Mutations in a minibinder directed at immunity protein Imm1

The target is immunity protein Imm1 from Bacillota, or possibly one domain of it. Its binding site is largely helical, with contributions from a loop and strand residues, and mixes hydrophobic side chains with polar and charged ones.

Target sequence: MQSRLEQDVIFTAESFTNNFADKGKLDFSIESLCCVDDILDELCDFELDEDNLDSVSSMAGCYIFEVARRNYGGKYYWITERKQPVLVTGEPNFSISILAFDKVKGRILNGQEDNIPYYFEGYIQAVQKGKETGYCATIV

Starting binder, 64 residues: MSKKEKLLDKLQEQFEKQMKEKIEEREEAKKEGEEPSPFAEYLIDMYRSLLDFIRAERKILKSN

This is the structural model for those sequences.
Amino acid sequence: MQSRLEQDVIFTAESFTNNFADKGKLDFSIESLCCVDDILDELCDFELDEDNLDSVSSMAGCYIFEVARRNYGGKYYWITERKQPVLVTGEPNFSISILAFDKVKGRILNGQEDNIPYYFEGYIQAVQKGKETGYCATIV
Amino acid sequence: MSKKEKLLDKLQEQFEKQMKEKIEEREEAKKEGEEPSPFAEYLIDMYRSLLDFIRAERKILKSN
Repeated sequence: MQSRLEQDVIFTAESFTNNFADKGKLDFSIESLCCVDDILDELCDFELDEDNLDSVSSMAGCYIFEVARRNYGGKYYWITERKQPVLVTGEPNFSISILAFDKVKGRILNGQEDNIPYYFEGYIQAVQKGKETGYCATIV
Repeated sequence: MSKKEKLLDKLQEQFEKQMKEKIEEREEAKKEGEEPSPFAEYLIDMYRSLLDFIRAERKILKSN
């Protein structure tokens, strides 16, 4: 059974692909994450205030969440004090958590050194370690 | 029309549609006695903020 939180993340991620369809192939592949980086750069041509930054971070973050979930599985949980979902991959055998809204915000504020493909590689490595050893972490 | 203006036009149409879909979903859930999820309320506010941003940016572009 698909949770309402999961349905809302999926809706937002799929809406993101429709919003930016002409900017690249947004097929929820890991390879598509470079297109997300390019879209974020284009949106940074605008002067984003704090609310705009949060909004951009959440819509792109949902796409990244769905790339992770579709490739590696997991379950969404709502974090009330952060006003965002967390995706937890590997339960019950291990637990690798990502906070994609925070990561997009960090990418926008810090630039190319915090690019999305690089962040996602860290997640991939953590999931593999979890499968092999039971490793648990929150990827930041 | 500039590249920025074309992007804003497309995004306005999309965000209006997406916000309307979430509002209708919320109203249907109310009819059935269901509590809206906190993320669903977040999304409606997110789309409203994005639409306000687009309105402000479009006004700036028209001034020049």

All structures are computed, and every statement about binding reflects an assessment of the modelled interface rather than a measurement. The binder meets the target through two helices and their connecting loop. Each round mutates the best design so far, called the reference, and is compared with it. Residues belong to the binder unless marked as the target's.

1. F15I/F39L. F15, in helix 1, rests on target M59, while F39, in helix 2, sits among target L5, D8, V9, C62, W78, P85 and F101. The pair is predicted to destabilize the complex greatly. I15 makes no steady contact, and L39 no longer reaches target C62 or P85. The smaller side chains probably leave hydrophobic space unfilled.

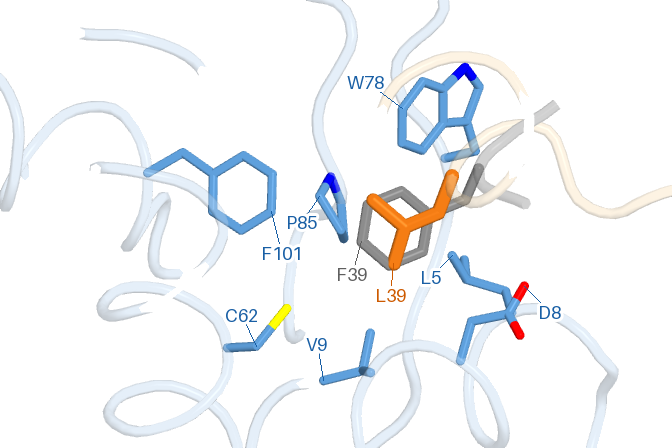
F39L with target L5, V9, C62, W78 and F101; the old side chain is gray, the new one orange and the target blue. Each close-up shows one of several predicted models, with close polar atoms joined by dashes; only those that persist from model to model count as bonds in the text.

2. F15Q/S49R. F15 packs against target M59, and S49, in helix 2, only grazes target D51, N52 and S55. By the model, this variant is far less likely to bind. Q15 hydrogen-bonds to target N19 instead, and R49 lies against target D51 without a salt bridge. The new polar contact may poorly replace aromatic packing.

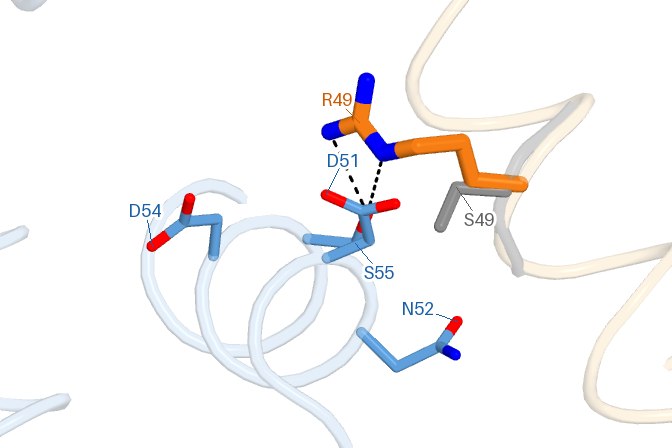
S49R with target D51, N52, D54 and S55.

3. L11F/L50T. L11 contacts target N19 and F20, and L50 contacts target S55. A large destabilization is predicted. F11 retains only target F20, T50 adds a hydrogen bond to target S55, and L8 loses target F46. Both leucines may suit the available space better than their replacements.

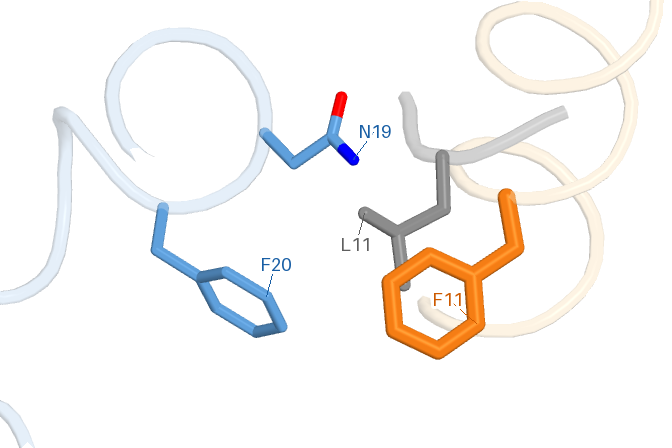
L11F with target N19 and F20.

4. Q14H/E57D. Q14 lies against target N19, and E57, late in helix 2, against target F46. Binding becomes much less likely in the model. No reliable bound arrangement emerges, so contacts cannot explain the result.

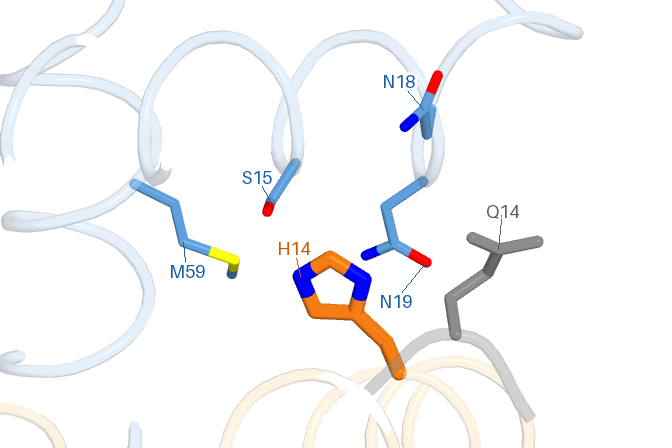
Q14H with target S15, N18, N19 and M59.

5. A29L/S49N. A29, in helix 1, has no consistent target contact, and S49 skims target D51, N52 and S55. The mutations are predicted to stabilize the complex, and both enter the reference. L29 reaches target R4, while N49 remains peripheral. The E35 backbone now bonds to target R4, M46 gains target S58 and L50 gains target M59, suggesting closer overall seating.

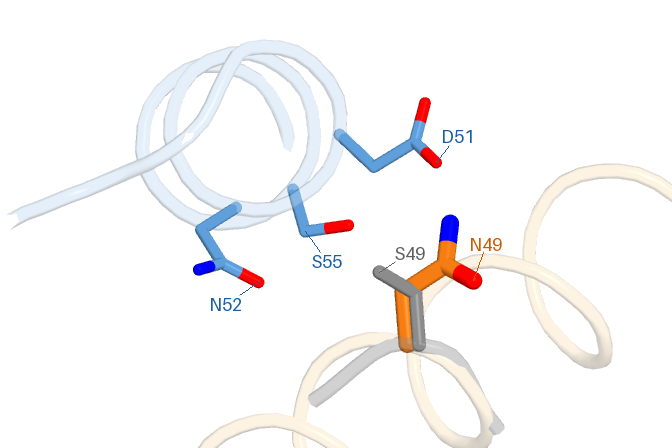
S49N with target D51, N52 and S55.

6. Y42D/E57N. Y42, in helix 2, hydrogen-bonds to target S58 and packs against it and target F101; E57 touches target F46. The model makes this design more likely to bind, and it becomes the reference. D42 forms a salt bridge with target K83. N57 keeps target F46 and adds packing and a backbone hydrogen bond at target E47. K4 gains target D45, although L29 leaves target R4. Better charge matching is a plausible cause, with one acid placed near a lysine and another removed from an acidic loop.

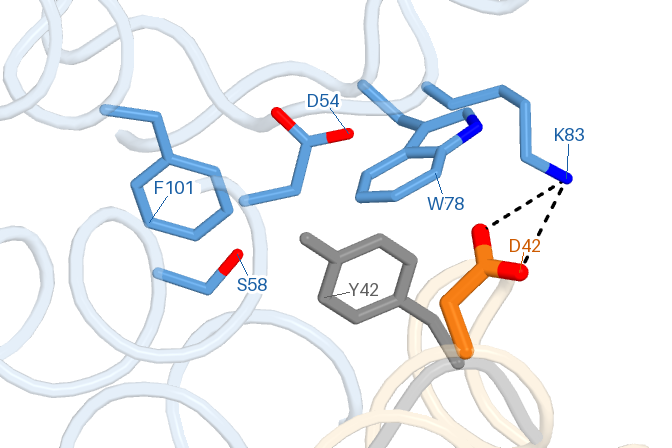
Y42D with target S58, W78, K83 and F101.

7. K4I/Q14R. K4 packs on target D45 and F46 and bonds to the former's backbone; Q14 touches target N19 and bonds to the target N18 backbone. The predicted complex is strongly destabilized. R14 adds a bond to the target N19 backbone, but I4 has no steady contact, and L7 and L8 both lose target F46. The start of helix 1 appears to loosen.

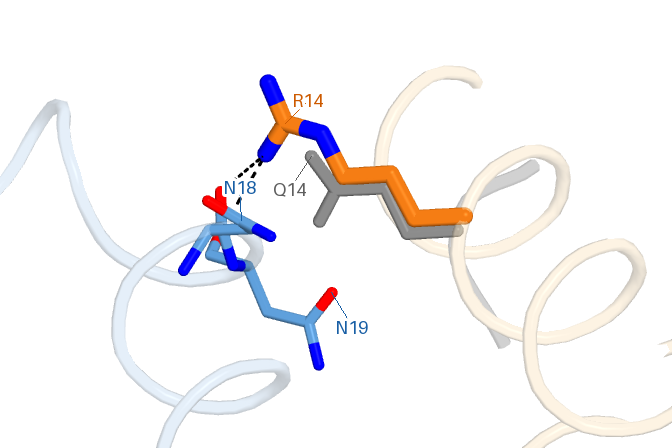
Q14R with target N18 and N19.

8. L11R/F15L. In the reference, L11 contacts target N19 and F20, and F15 contacts target N19 and M59. The variant is less likely to bind, by the model. R11 keeps target F20 and bonds to the target N19 backbone but approaches target K23, while L15 loses target M59. Charge repulsion and reduced packing could both contribute.

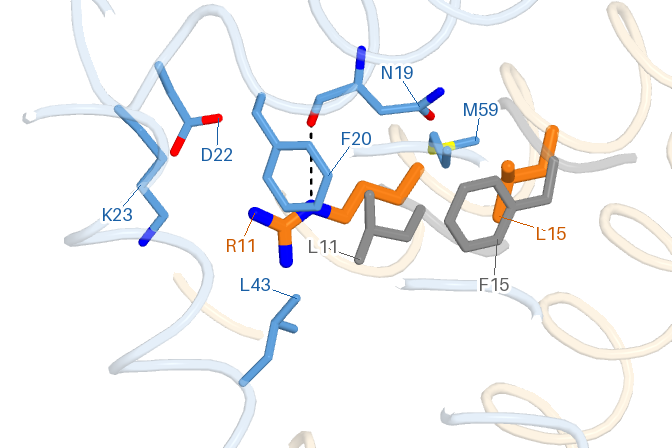
L11R/F15L with target N19, F20, K23 and M59.

9. P36E/L50V. The loop residue P36 brushes target R4, and L50 packs against target S55, V56 and M59. Together the mutations are predicted to destabilize the complex markedly. E36 remains marginal, and V50 scarcely reaches target S55 and M59. Valine, like threonine in round 3, is short and β-branched and may fill this position poorly; losing proline could also loosen the loop.

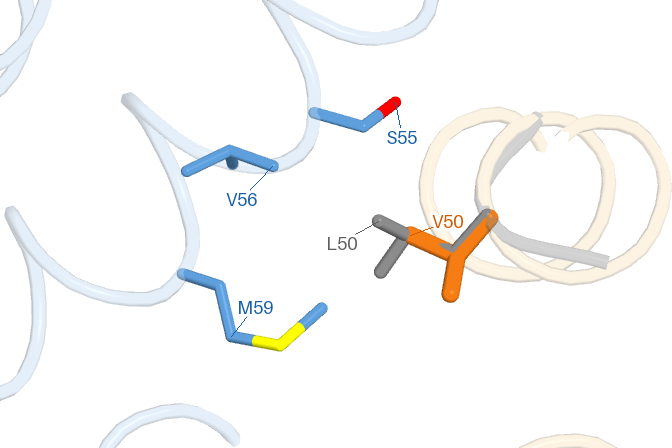
L50V with target S55, V56 and M59.

10. F39P/N57L. F39 occupies the pocket formed by target L5, D8, V9, C62, W78 and F101, and N57 engages target F46 and E47. The modelled likelihood of binding falls steeply, with no dependable placement of the binder. Proline lacks the aromatic ring and leucine the hydrogen-bonding amide, but neither explanation can be checked against contacts.

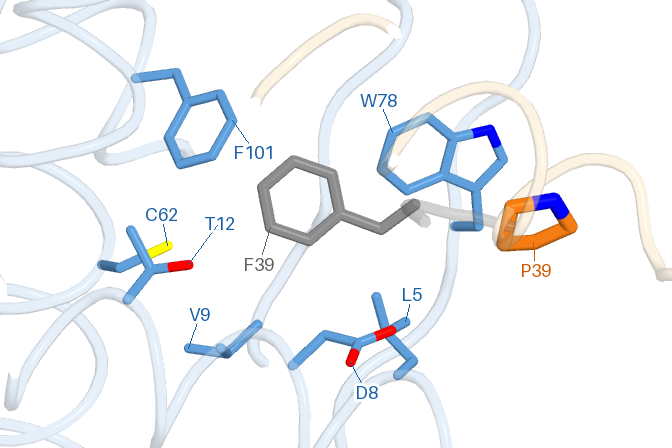
F39P with target L5, V9, C62, W78 and F101.

11. E34N/F53D. E34, in the loop, forms a salt bridge with target R4, while F53, in helix 2, packs on target F46, L48 and N52. Severe destabilization is predicted. N34 loses the salt bridge, and D53 keeps only target N52, now with a hydrogen bond. Either the lost charge pair or an acid facing hydrophobic residues could be responsible.

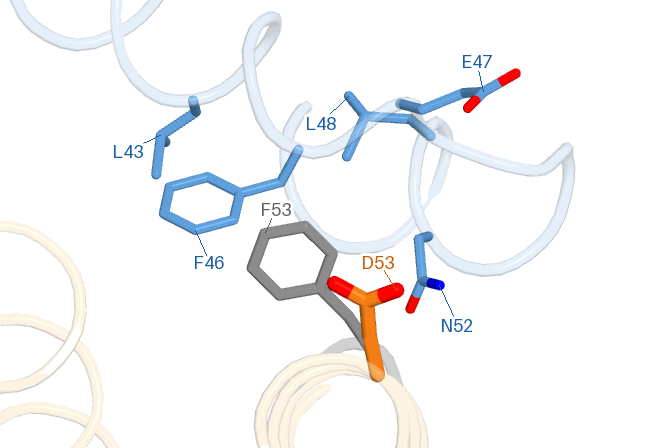
F53D with target F46, L48 and N52.

12. Q18H/F39V. Q18 packs on target F11 and S15 and hydrogen-bonds to target N19; F39 fills its pocket. By the model, the design is much less likely to bind. H18 preserves the glutamine's contacts, whereas V39 touches only target D8, making the emptied pocket the likelier cause.

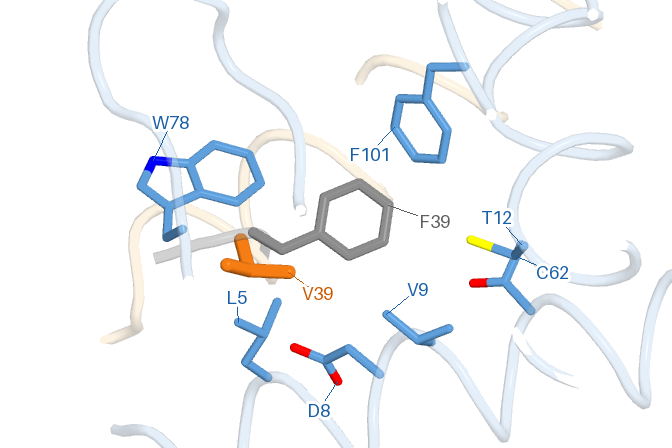
F39V with target L5, D8, V9, C62, W78 and F101.

13. L43I/I60K. In helix 2, L43 contacts target D8 and T12, and I60 contacts target E47. Predicted stability is essentially unchanged, so the reference stands. I43 loses target T12, and K60 adds a salt bridge with target E47. These effects may cancel, or both may be small.

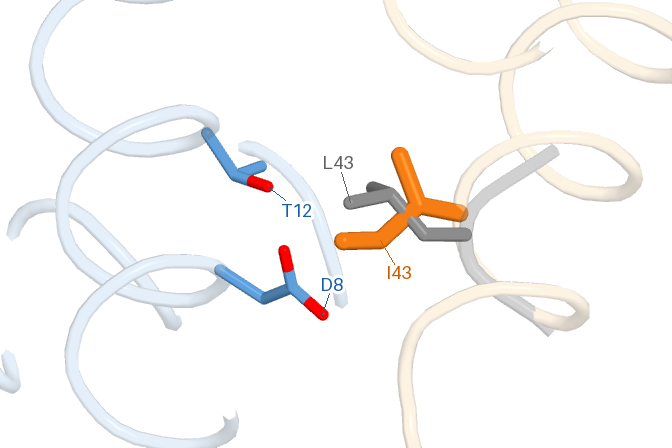
L43I with target D8 and T12.

14. E21P/F39E. E21, in helix 1, lies against target F11, and F39 sits in the pocket beside target W78. The pair is predicted to destabilize the complex sharply. P21 has no stable contact, and E39 leaves the hydrophobic residues for target R4 and the like-charged target D8. Proline probably also distorts helix 1, where K10 and L11 lose contacts.

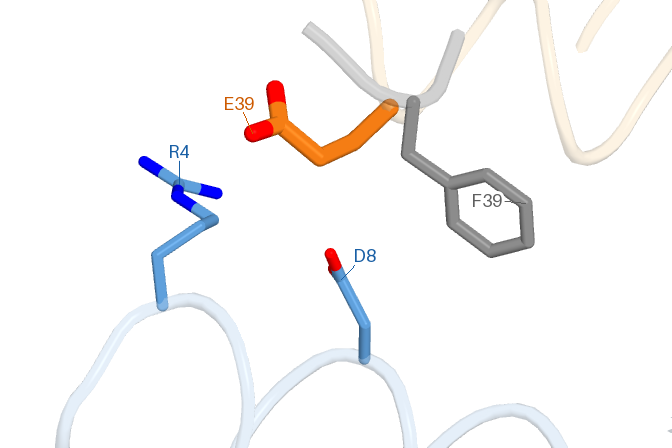
F39E with target R4 and D8, the old binder overlaid on the new pose.

15. Q14S/Q18N. Q14 contacts target N18 and N19, and Q18 contacts target F11, S15 and N19. The model finds binding about equally likely, and the reference is retained. S14 keeps target N19 but loses the backbone bond to target N18, while N18 of the binder hydrogen-bonds to target S15 and N19. This polar patch seems to accept shorter polar side chains.

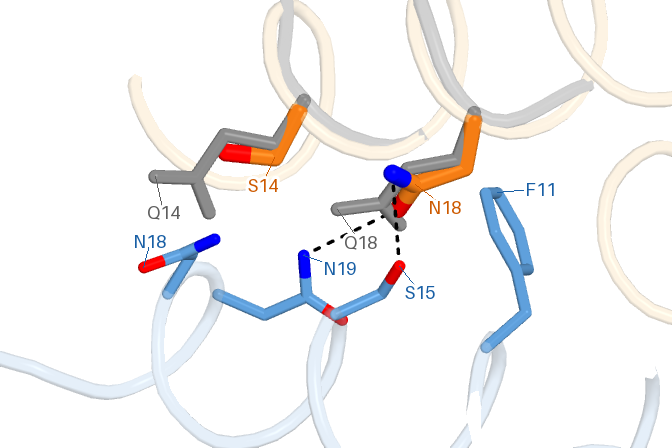
Q14S/Q18N with target F11, S15, N18 and N19.

16. K4Q/E35Q. K4 contacts target D45 and F46, and E35 bonds to target R4 through its own backbone. The modelled complex is about as stable as the reference, which stays. Q4 loses target D45 but, unlike isoleucine in round 7, holds target F46, suggesting that the latter matters more. Q35 preserves the backbone bond.

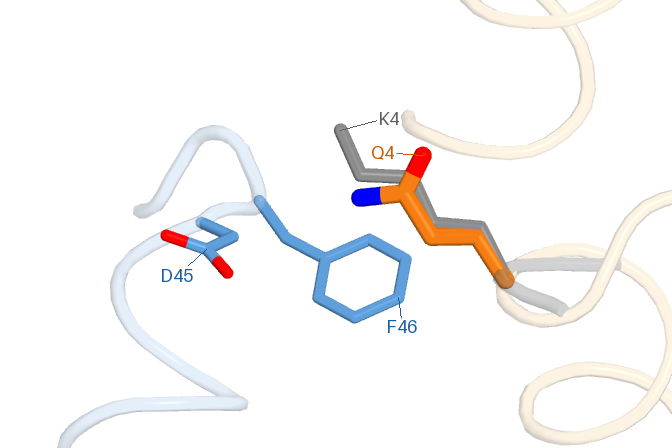
K4Q with target D45 and F46.

17. Q14S/E35Y. Q14 lies against target N19 and bonds to target N18, and E35 bonds to target R4. No appreciable change in binding is predicted, and neither mutation is kept. S14 hardly reaches target N19, while Y35 maintains the bond to target R4, as expected for a backbone interaction.

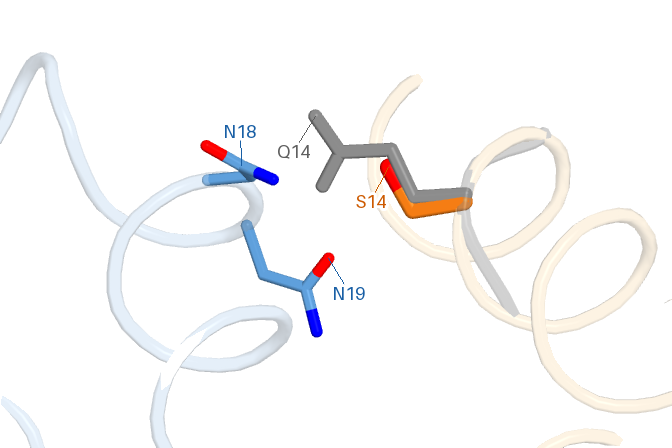
Q14S with target N18 and N19.

18. K10N/F39Y. K10 forms a salt bridge with target D22 and bonds to the target N19 backbone; F39 lies in its pocket. By the model, the variant is about as likely to bind as the reference, which remains. N10 keeps only the backbone bond, and Y39 retains all pocket contacts except target V9. An aromatic ring apparently suffices here, and the salt bridge seems dispensable.

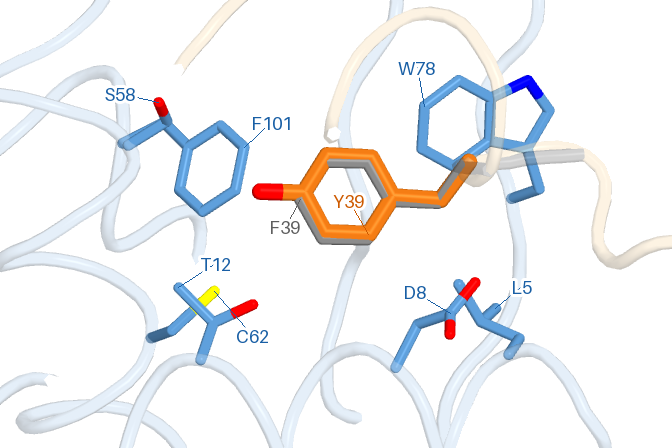
F39Y with target L5, D8, C62, W78 and F101.

19. M46L/F53Y. M46 spans target T12, S55, S58 and M59, and F53 packs on target F46, L48 and N52. The mutations are predicted to destabilize the complex. L46 loses target T12, and Y53 gives up target L48 while touching target E47 and bonding to the target F46 backbone. Added hydrogen bonding may not repay the lost packing.

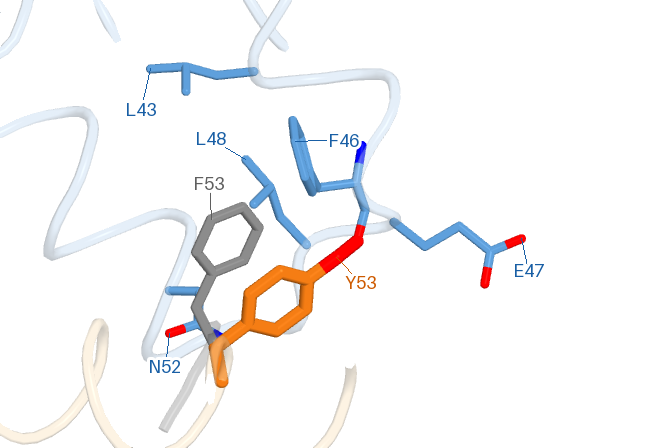
F53Y with target F46, E47, L48 and N52.

The best design is the round 6 reference, A29L/Y42D/S49N/E57N. It has a confidently modelled interface and is predicted to be far more likely to bind than the starting design.

Final sequence: MSKKEKLLDKLQEQFEKQMKEKIEEREELKKEGEEPSPFAEDLIDMYRNLLDFIRANRKILKSN

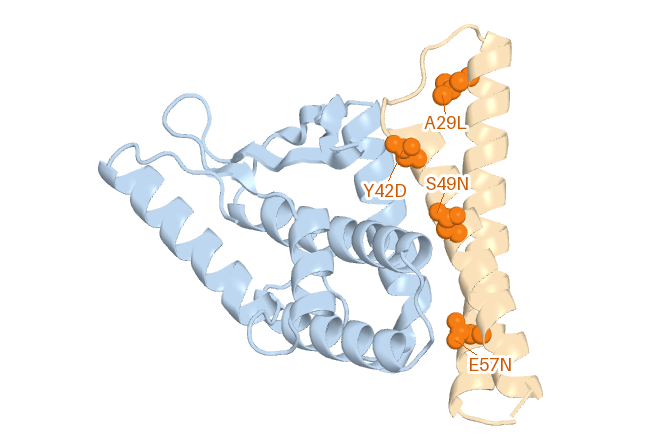
The final complex, with the target pale blue, the binder pale orange and side chains that differ from the start as orange spheres.

Because mutations come in pairs, the preferences at single positions are inferences. The predictions most consistently favor an aromatic ring, phenylalanine or tyrosine, at position 39, in the pocket lined by target L5, C62, W78 and F101. They also favor hydrophobic packing by F15, M46 and L50 around target M59, by L11 on target F20, and by F53 on target F46 and L48, with K4, L7 and L8 staying against target F46.

Around this core, the favored design places an acid at 42 near target K83, a neutral amide at 57 beside target E47, and glutamate at 34 near target R4. Positions 4, 10, 14 and 18 accept some polar replacements, and position 35 tolerates varied side chains. The predictions argue against small or charged residues at 39, shorter side chains at 15 and 50, proline within helix 1, like charges near target D8 or K23, and trading hydrophobic packing for extra hydrogen bonds.